Nanobody design against the nucleoid-associated protein EVA72_01815

The target is the nucleoid-associated protein EVA72_01815, or possibly one domain of it. The site is an acidic surface of helices and loops beside a glycine-rich turn. All structures and reported effects come from computational prediction, not from measurement.

Target sequence: MASIGKLMKQAAKMQQQMQEAQAQLADKVVEASSGGGAVKVSATCDGAVKSIKIDPDAVDADDISMLEDMVLGAVNQALEKGRETQASEMGKLTGGAGGMGLPGF

Starting nanobody: QVQLQESGGGLVQAGGSLRLSCAASRSDFGIGLANWYRQPPGMQRELVATIFSNGKTKYADSVKGRFTISRDRARNTVYLQMNSLKPEDTGVYYCNAMLKSRLTGRVYDYWGQGTQVTVSS

This is the structural model for those sequences.
């Protein structure tokens, strides 16, 4: 029979690992592009857009809406990649938690 | 739903030519900026050529002077004319394009499934 003190210690360790993973997500950068690299966007995995780089040859004064849509697409893709990375990192912790026999949060 | 479909790949001897086509499946989507990529055997996909919405073109150094990208807006198709082919041009060629919906005005980044080009010596 596992003691309550041992279960509490395991839960605290899990919580610390989750906090560390969350902090690391703010430092993880993902990149996406649209238009074959004409627009490149980087974002942190906690949802902050970090940079946008636009190829000057992609700028067409007669079709600014295309450029705007490329930027919008690359930003949304970068944020989606960040969410996918976040889910993957949290999934590693929950997969490990299953071996401890504790209910997940 | 809209798709990009590549065609025109095949086996060709060194020095020969091929013309690849990439067509959008629906006329209510327009092709803007488009790219051709290639993936040589065992290597990462690399950009080969770009045609911008204003008609400017760019090429990888390895294909400059031999390959020509063009766009036919009426046929909703992008082409890659490949001349003076070399064995190192062998790979799967992918079309990538920004497609604009006439219904919503939104632009989407689509990829084709690829067409094999094999250049024998």
């Amino acid at each position: 029979m596992a003691s309550i003190g041992k279960l509490m210690k395991q839960a605290a360790k899990m919580q610390q690992q989750m906090q560390e993973a969350q902090a690391q997500l703010a430092d993880k950068v993902v990149e996406a592009s649209s238009g074959g690299g004409a627009v490149k966007v980087s974002a942190t995995c906690d949802g902050a857009v970090k940079s946008i780089k636009i190829d000057p040859d992609a700028v067409d004064a007669d079709d600014i809406s295309m450029l705007e849509d490329m930027v919008l697409g690359a930003v949304n893709q970068a944020l989606e990649k960040g969410r996918e990375t976040q889910a993957s990192e949290m999934g590693k912790l929950t997969g490990g938690a299953g071996g401890m026999g504790l209910p997940g949060f | 739903q809209v798709q990009l479909q590549e065609s025109g790949g095949g086996l060709v001897q060194a020095g020969g030519s091929l013309r690849l086509s990439c067509a959008a499946s629906r006329s209510d989507f327009g092709i803007g900026l488009a790219n051709w990529y290639r993936q040589p055997p065992g290597m990462q996909r690399e950009l080969v050529a770009t045609i911008f919405s204003n008609g400017k073109t760019k090429y990888a150094d390895s294909v400059k002077g031999r390959f020509t990208i063009s766009r036919d807006r009426a046929r909703n198709t992008v082409y890659l004319q490949m001349n003076s082919l070399k064995p190192e041009d062998t790979g799967v060629y992918y079309c990538n394009a920004m497609l604009k919906s006439r219904l919503t005005g939104r632009v989407y980044d689509y990829w084709g499934q690829g067409t094999q080009v094999t250049v024998s010596s």

Numbering is sequential along each chain and follows no antibody scheme. Every edit is to the binder, and each round is compared with the template, the best design so far. The starting nanobody has no reliable pose on the target.

Round 1 makes N35H+N54Y, replacing asparagines in CDR1 and CDR2 that have no assignable contacts. The predicted effect on binding is unfavorable. The pose stays uncertain with these aromatic side chains, and the template is retained.

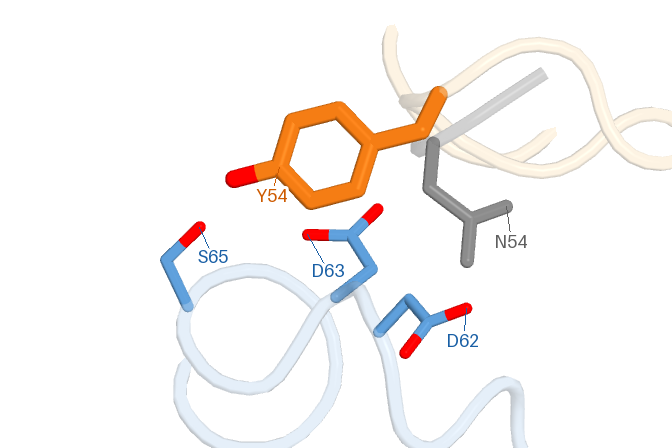
N54Y near target D62, D63 and S65, with the old binder overlaid on the new pose (old side chain gray, new orange, target blue). In every panel, a dashed line is a polar contact in that particular model; the text follows the consensus of the predictions, so the two can differ.

Round 2 puts proline in CDR2 and a positive charge in CDR3 with F52P+G105K. Following these edits, the modelled complex shows impaired binding. Neither design docks convincingly, so contacts cannot explain the difference.

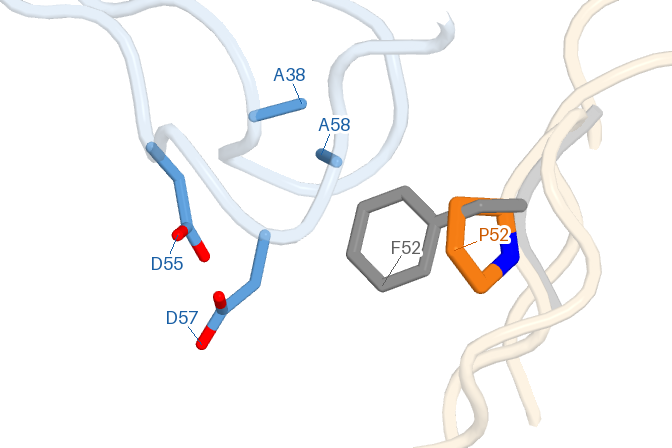
F52P with target A38, D55, D57 and A58.

Round 3 alters all three CDRs with N35R+F52L+N54T+D109Y. In the model, the variant binds less favorably than the template. It gains net positive charge, which might suit an acidic site, yet finds no dependable pose.

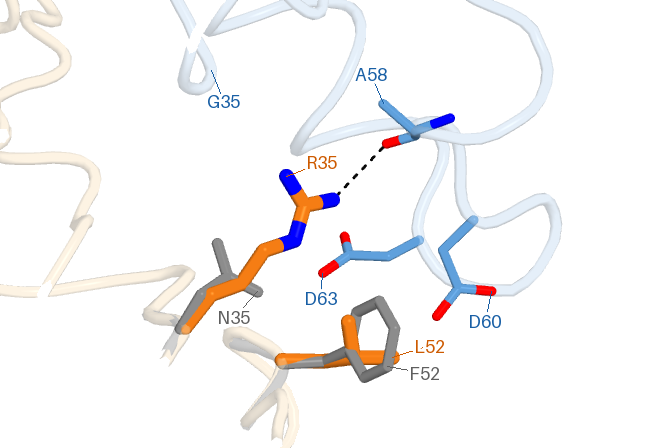
F52L and N35R with target G35, A58, D60 and D63, the old binder overlaid on the new pose.

Round 4 makes L33Q+F52M+S53F+D109N, shifting a phenyl ring along CDR2 and placing amides in CDR1 and CDR3. As a result, predicted affinity decreases. Placement remains unresolved, leaving the cause unknown.

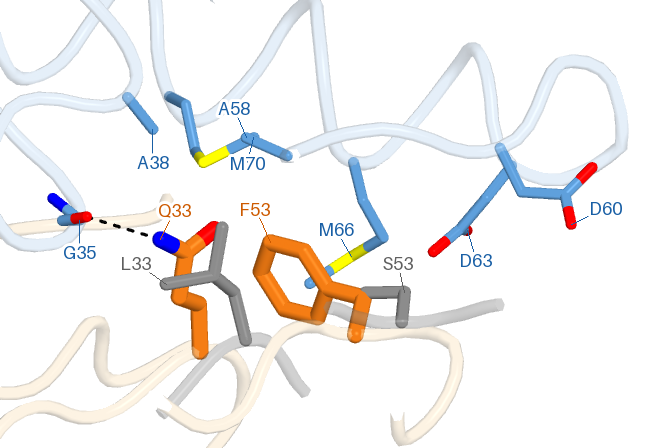
L33Q and S53F with target G35, A38, A58, D60, D63, M66 and M70.

Round 5 changes CDR2 and CDR3 with F52Q+N54G+V107P+D109T. Computed recognition of the target is poorer than in the template. There is again no trustworthy interface to interpret, and the starting sequence stays in place.

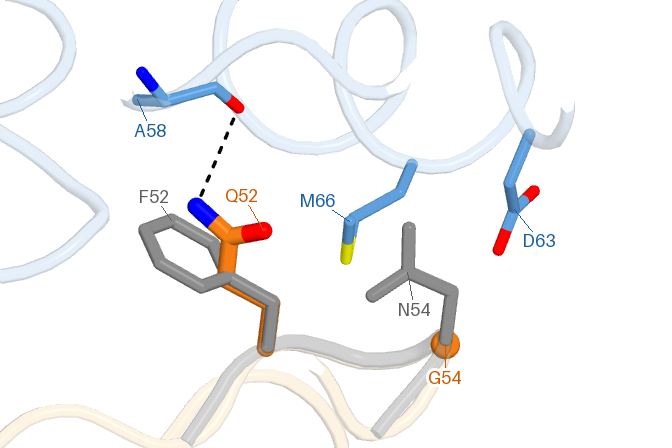
F52Q and N54G with target A58, D63 and M66, the old binder overlaid on the new pose.

Round 6 replaces two aliphatic CDR3 residues, neither with a defined partner, through M98F+V107Y. The pair is predicted to strengthen binding greatly, and the variant becomes the template. A well-defined pose appears, with binder F98 against target S34 and M70. Binder Y107 lies along target D63, S65, M66 and D69, hydrogen-bonding to D63 and making a backbone hydrogen bond with D69. The rings plausibly cover the methionines while the tyrosine hydroxyl suits the acidic rim, although their separate contributions are unknown.

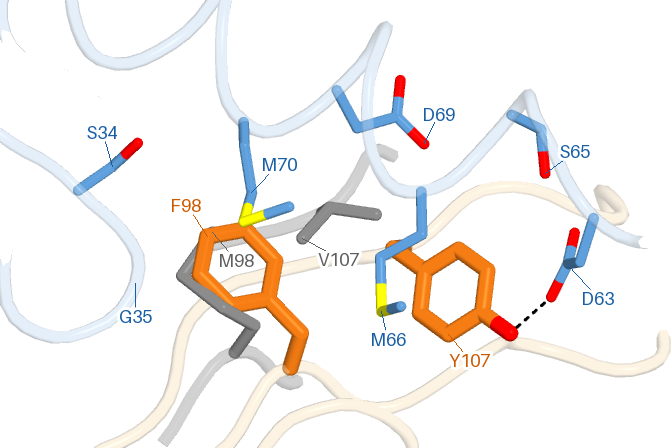
V107Y and M98F with target S34, G35, D63, S65, M66, D69 and M70.

Round 7 makes L33M+Y107L. Binder L33 in CDR1 rests on target G35, M66 and M70, and Y107 spans the helical surface from D63 to D69. The computed effect is strongly unfavorable, and the edits are dropped. The pose is no longer reliable. Leucine lacks both ring and hydroxyl, a likely cause, though M33 may contribute.

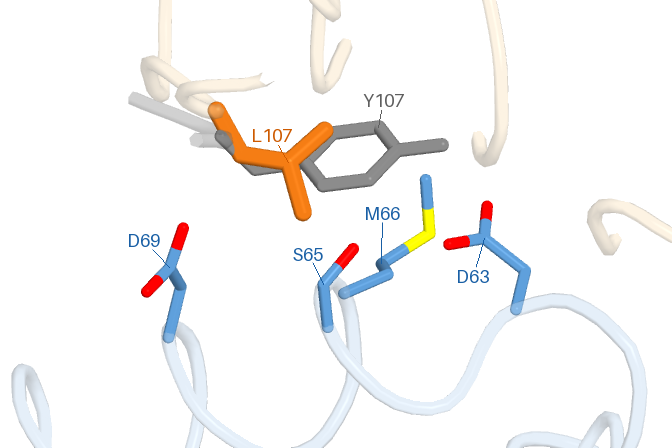
Y107L with target D63, S65, M66 and D69.

Round 8 makes S53R+F98S, where binder S53 in CDR2 touches target D60 and F98 covers target S34 and M70. The resulting complex shows impaired binding in the model. Binder R53 forms salt bridges with target D60 and D63 and reaches M66, but S98 only grazes M70. The lost nonpolar cover may outweigh the new charge pairing.

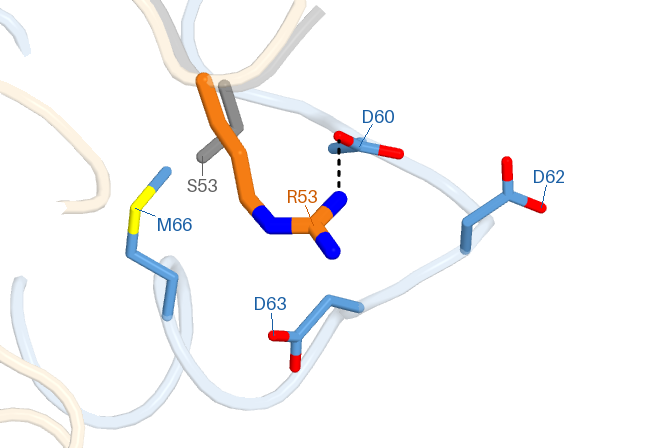
S53R with target D60, D62, D63 and M66.

Round 9 enlarges the same two residues, from the same contacts, with S53F+F98W. This variant is modelled to bind less favorably than the template, which is retained. Binder F53 touches target D60 and M66, while W98 keeps target S34 and M70 and adds D69. The broader contact does not explain the decline, though nonpolar rings may be poor neighbors for these carboxylates.

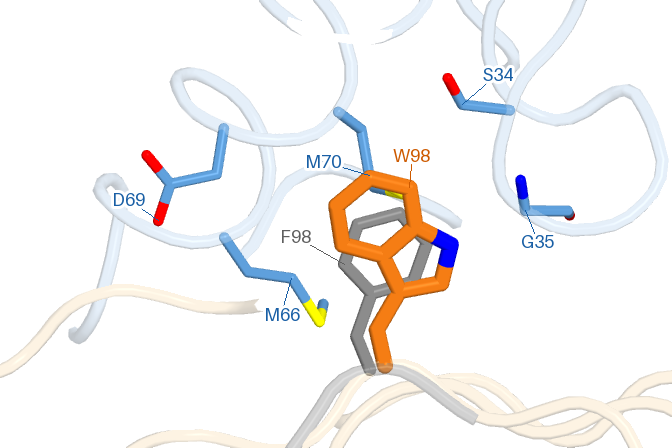
F98W with target S34, G35, M66, D69 and M70.

Round 10 makes L33M+F98L+R106Y+Y107A. Binder L33, F98 and Y107 together cover target M66 and M70, and binder R106 forms a salt bridge with target D69. Predicted affinity decreases sharply, and the edits are discarded. The pose becomes uncertain, probably because both CDR3 rings and a charge pair disappear together. As in round 7, loss of Y107 cannot be separated from L33M.

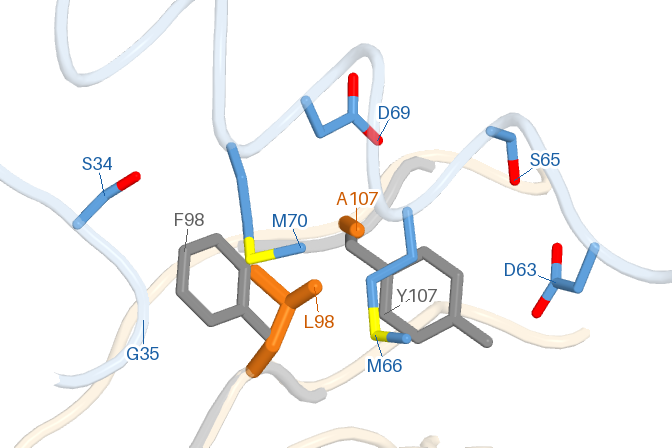
Y107A and F98L with target S34, G35, D63, S65, M66, D69 and M70, the variant overlaid on the earlier pose.

Round 11 makes L33S+S53N, replacing the leucine against target G35, M66 and M70 and the serine against target D60. Modelled recognition is improved over the template, and both edits are carried forward. Binder S33 touches only target M66, while N53 hydrogen-bonds to target D60 and D63 and also meets M66. Elsewhere, binder N54 gains contact with target D60 and the D57 backbone, and F98 reaches M66. A smaller residue at 33 may let the loops settle closer, with the amide at 53 serving both aspartates.

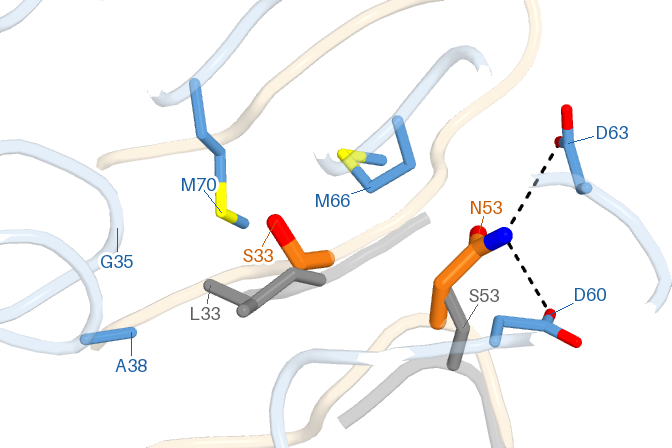
L33S and S53N with target G35, A38, D60, D63, M66 and M70.

Round 12 makes N35A+N54R+R102G+D109E. Binder N35 brushes target G35 and G36, and N54 touches target D60 and hydrogen-bonds to the backbone of D57 and V59. Binder R102 and D109 in CDR3 have no persistent partners. The set is predicted to strengthen binding and gives the new template. Binder A35 skims target G36, R54 retains only the D60 contact, G102 stays free, and the longer E109 hydrogen-bonds to target Q77. Binder T50 now lies against target G36 and hydrogen-bonds to its backbone, and F52 gains target D55. A closer fit at the glycine turn and the Q77 bond may both help, but no single edit can be credited.

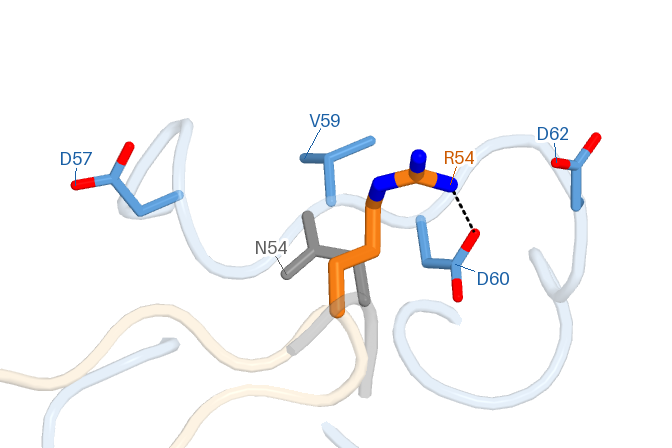
N54R with target D57, V59, D60 and D62.

Round 13 makes F52P+G105S. Binder F52 sits against target A38, D55, D57 and A58, whereas G105 only brushes target S65. The predicted effect is highly unfavorable. Binder P52 makes faint contact with target D57 and A58, as S105 does with S65 and D69. Binder T50 loses its bond to target G36, and N53 loses D63 and M66. Proline probably fails to fill the ring's space and disturbs neighboring CDR2 residues.

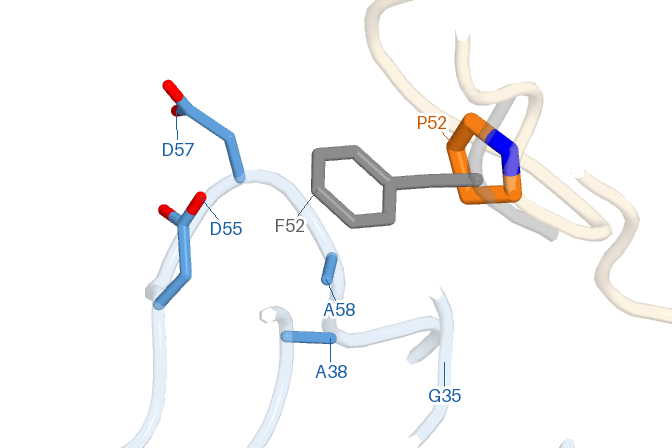
F52P with target G35, A38, D55, D57 and A58.

Round 14 makes F52T+R54D, replacing the same ring and the arginine beside target D60. Following the edits, the computed complex shows severely impaired binding. The nanobody adopts another pose, with T52 against target S65 and D54 scarcely reaching it. Removing the ring and bringing a negative charge to an acidic loop could each displace CDR2.

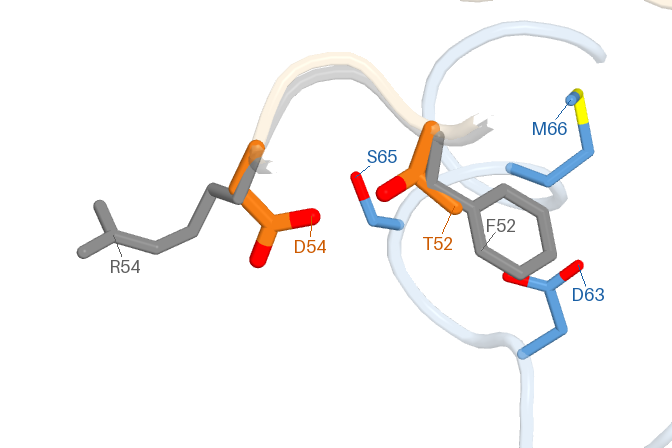
F52T and R54D with target D63, S65 and M66, the old binder overlaid on the new pose.

Round 15 makes N53G+G105R. Binder N53 bonds to target D60 and D63 and touches M66, while G105 is marginally near target S65. In the model, the variant binds about as favorably as the template, which stays. Binder G53 only grazes target D60 and M66, S33 and F98 lose M66, and R105 remains peripheral. The contacts do not explain this tolerance. Either the N53 bonds are dispensable or the added positive charge compensates.

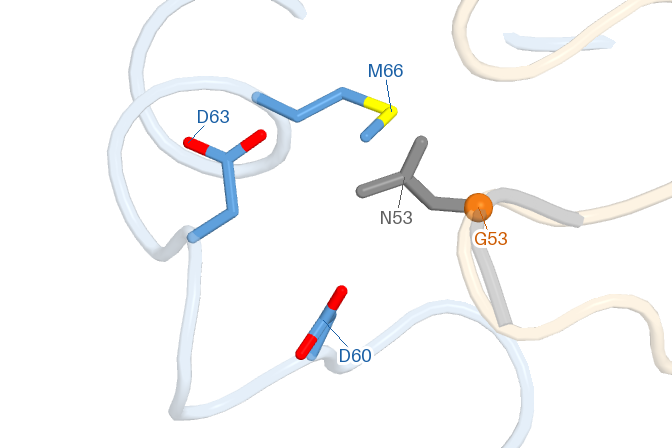
N53G with target D60, D63 and M66.

Round 16 makes F52S+N53Y, replacing the ring over target A38 and A58 and the amide bonded to target D60 and D63. Predicted affinity falls steeply. The pose shifts, with binder S52 hydrogen-bonding to target D63 and S65, and Y53 touching D69 and making a backbone hydrogen bond with S65. A ring at 53 apparently cannot stand in for one at 52.

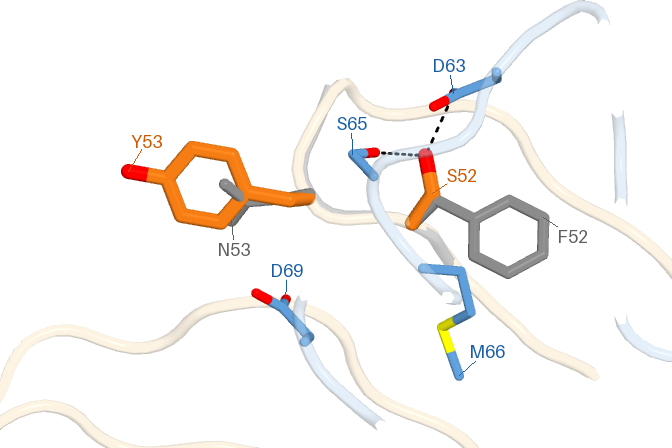
F52S and N53Y with target D63, S65, M66 and D69, the old binder overlaid on the new pose.

Round 17 makes F52H+G105H, at the ring against target A38, D55, D57 and A58 and the glycine near target S65. Computed recognition is roughly equal to that of the template, which is kept. Binder H52 preserves these contacts except D55, H105 stays marginal, and binder K58 gains packing against target D57. Compared with proline, threonine and serine, this suggests that a flat ring is what matters at 52.

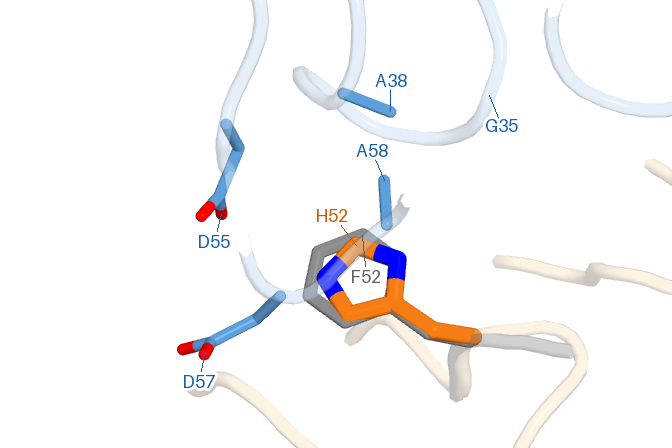
F52H with target G35, A38, D55, D57 and A58.

The best design overall is that of round 12, carrying L33S+N35A+S53N+N54R+M98F+R102G+V107Y+D109E. It has a confidently modelled interface and is predicted to bind far better than the start.

Final nanobody: QVQLQESGGGLVQAGGSLRLSCAASRSDFGIGSAAWYRQPPGMQRELVATIFNRGKTKYADSVKGRFTISRDRARNTVYLQMNSLKPEDTGVYYCNAFLKSGLTGRYYEYWGQGTQVTVSS

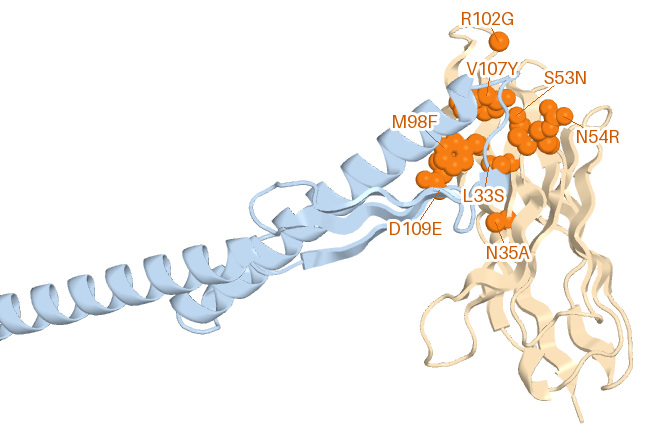
The final complex, with the target pale blue, the binder pale orange and side chains that differ from the start as orange spheres.

The predictions favor aromatic anchors surrounded by polar and basic groups. In CDR3, they favor phenylalanine at 98 over target M66 and M70, and tyrosine at 107 along the helical surface, bonded to target D63. In CDR2, position 52 suits phenylalanine or histidine against target A38 and A58. Small residues at binder 33 and 35 accompany the gains, with L47 and T50 meeting target G36.

Around these anchors, binder K56 pairs with target D57, K58 with D55 and D57, K100 with D63, and R106 with E68 and D69, although none is tested alone. Binder N53 and E109 add hydrogen bonds whose necessity is uncertain, and position 105 tolerates arginine or histidine in the combinations tried. The predictions argue against removing the rings at 52, 98 or 107 and, more tentatively, against tryptophan at 98, bulky residues at 53 and an acidic residue at 54.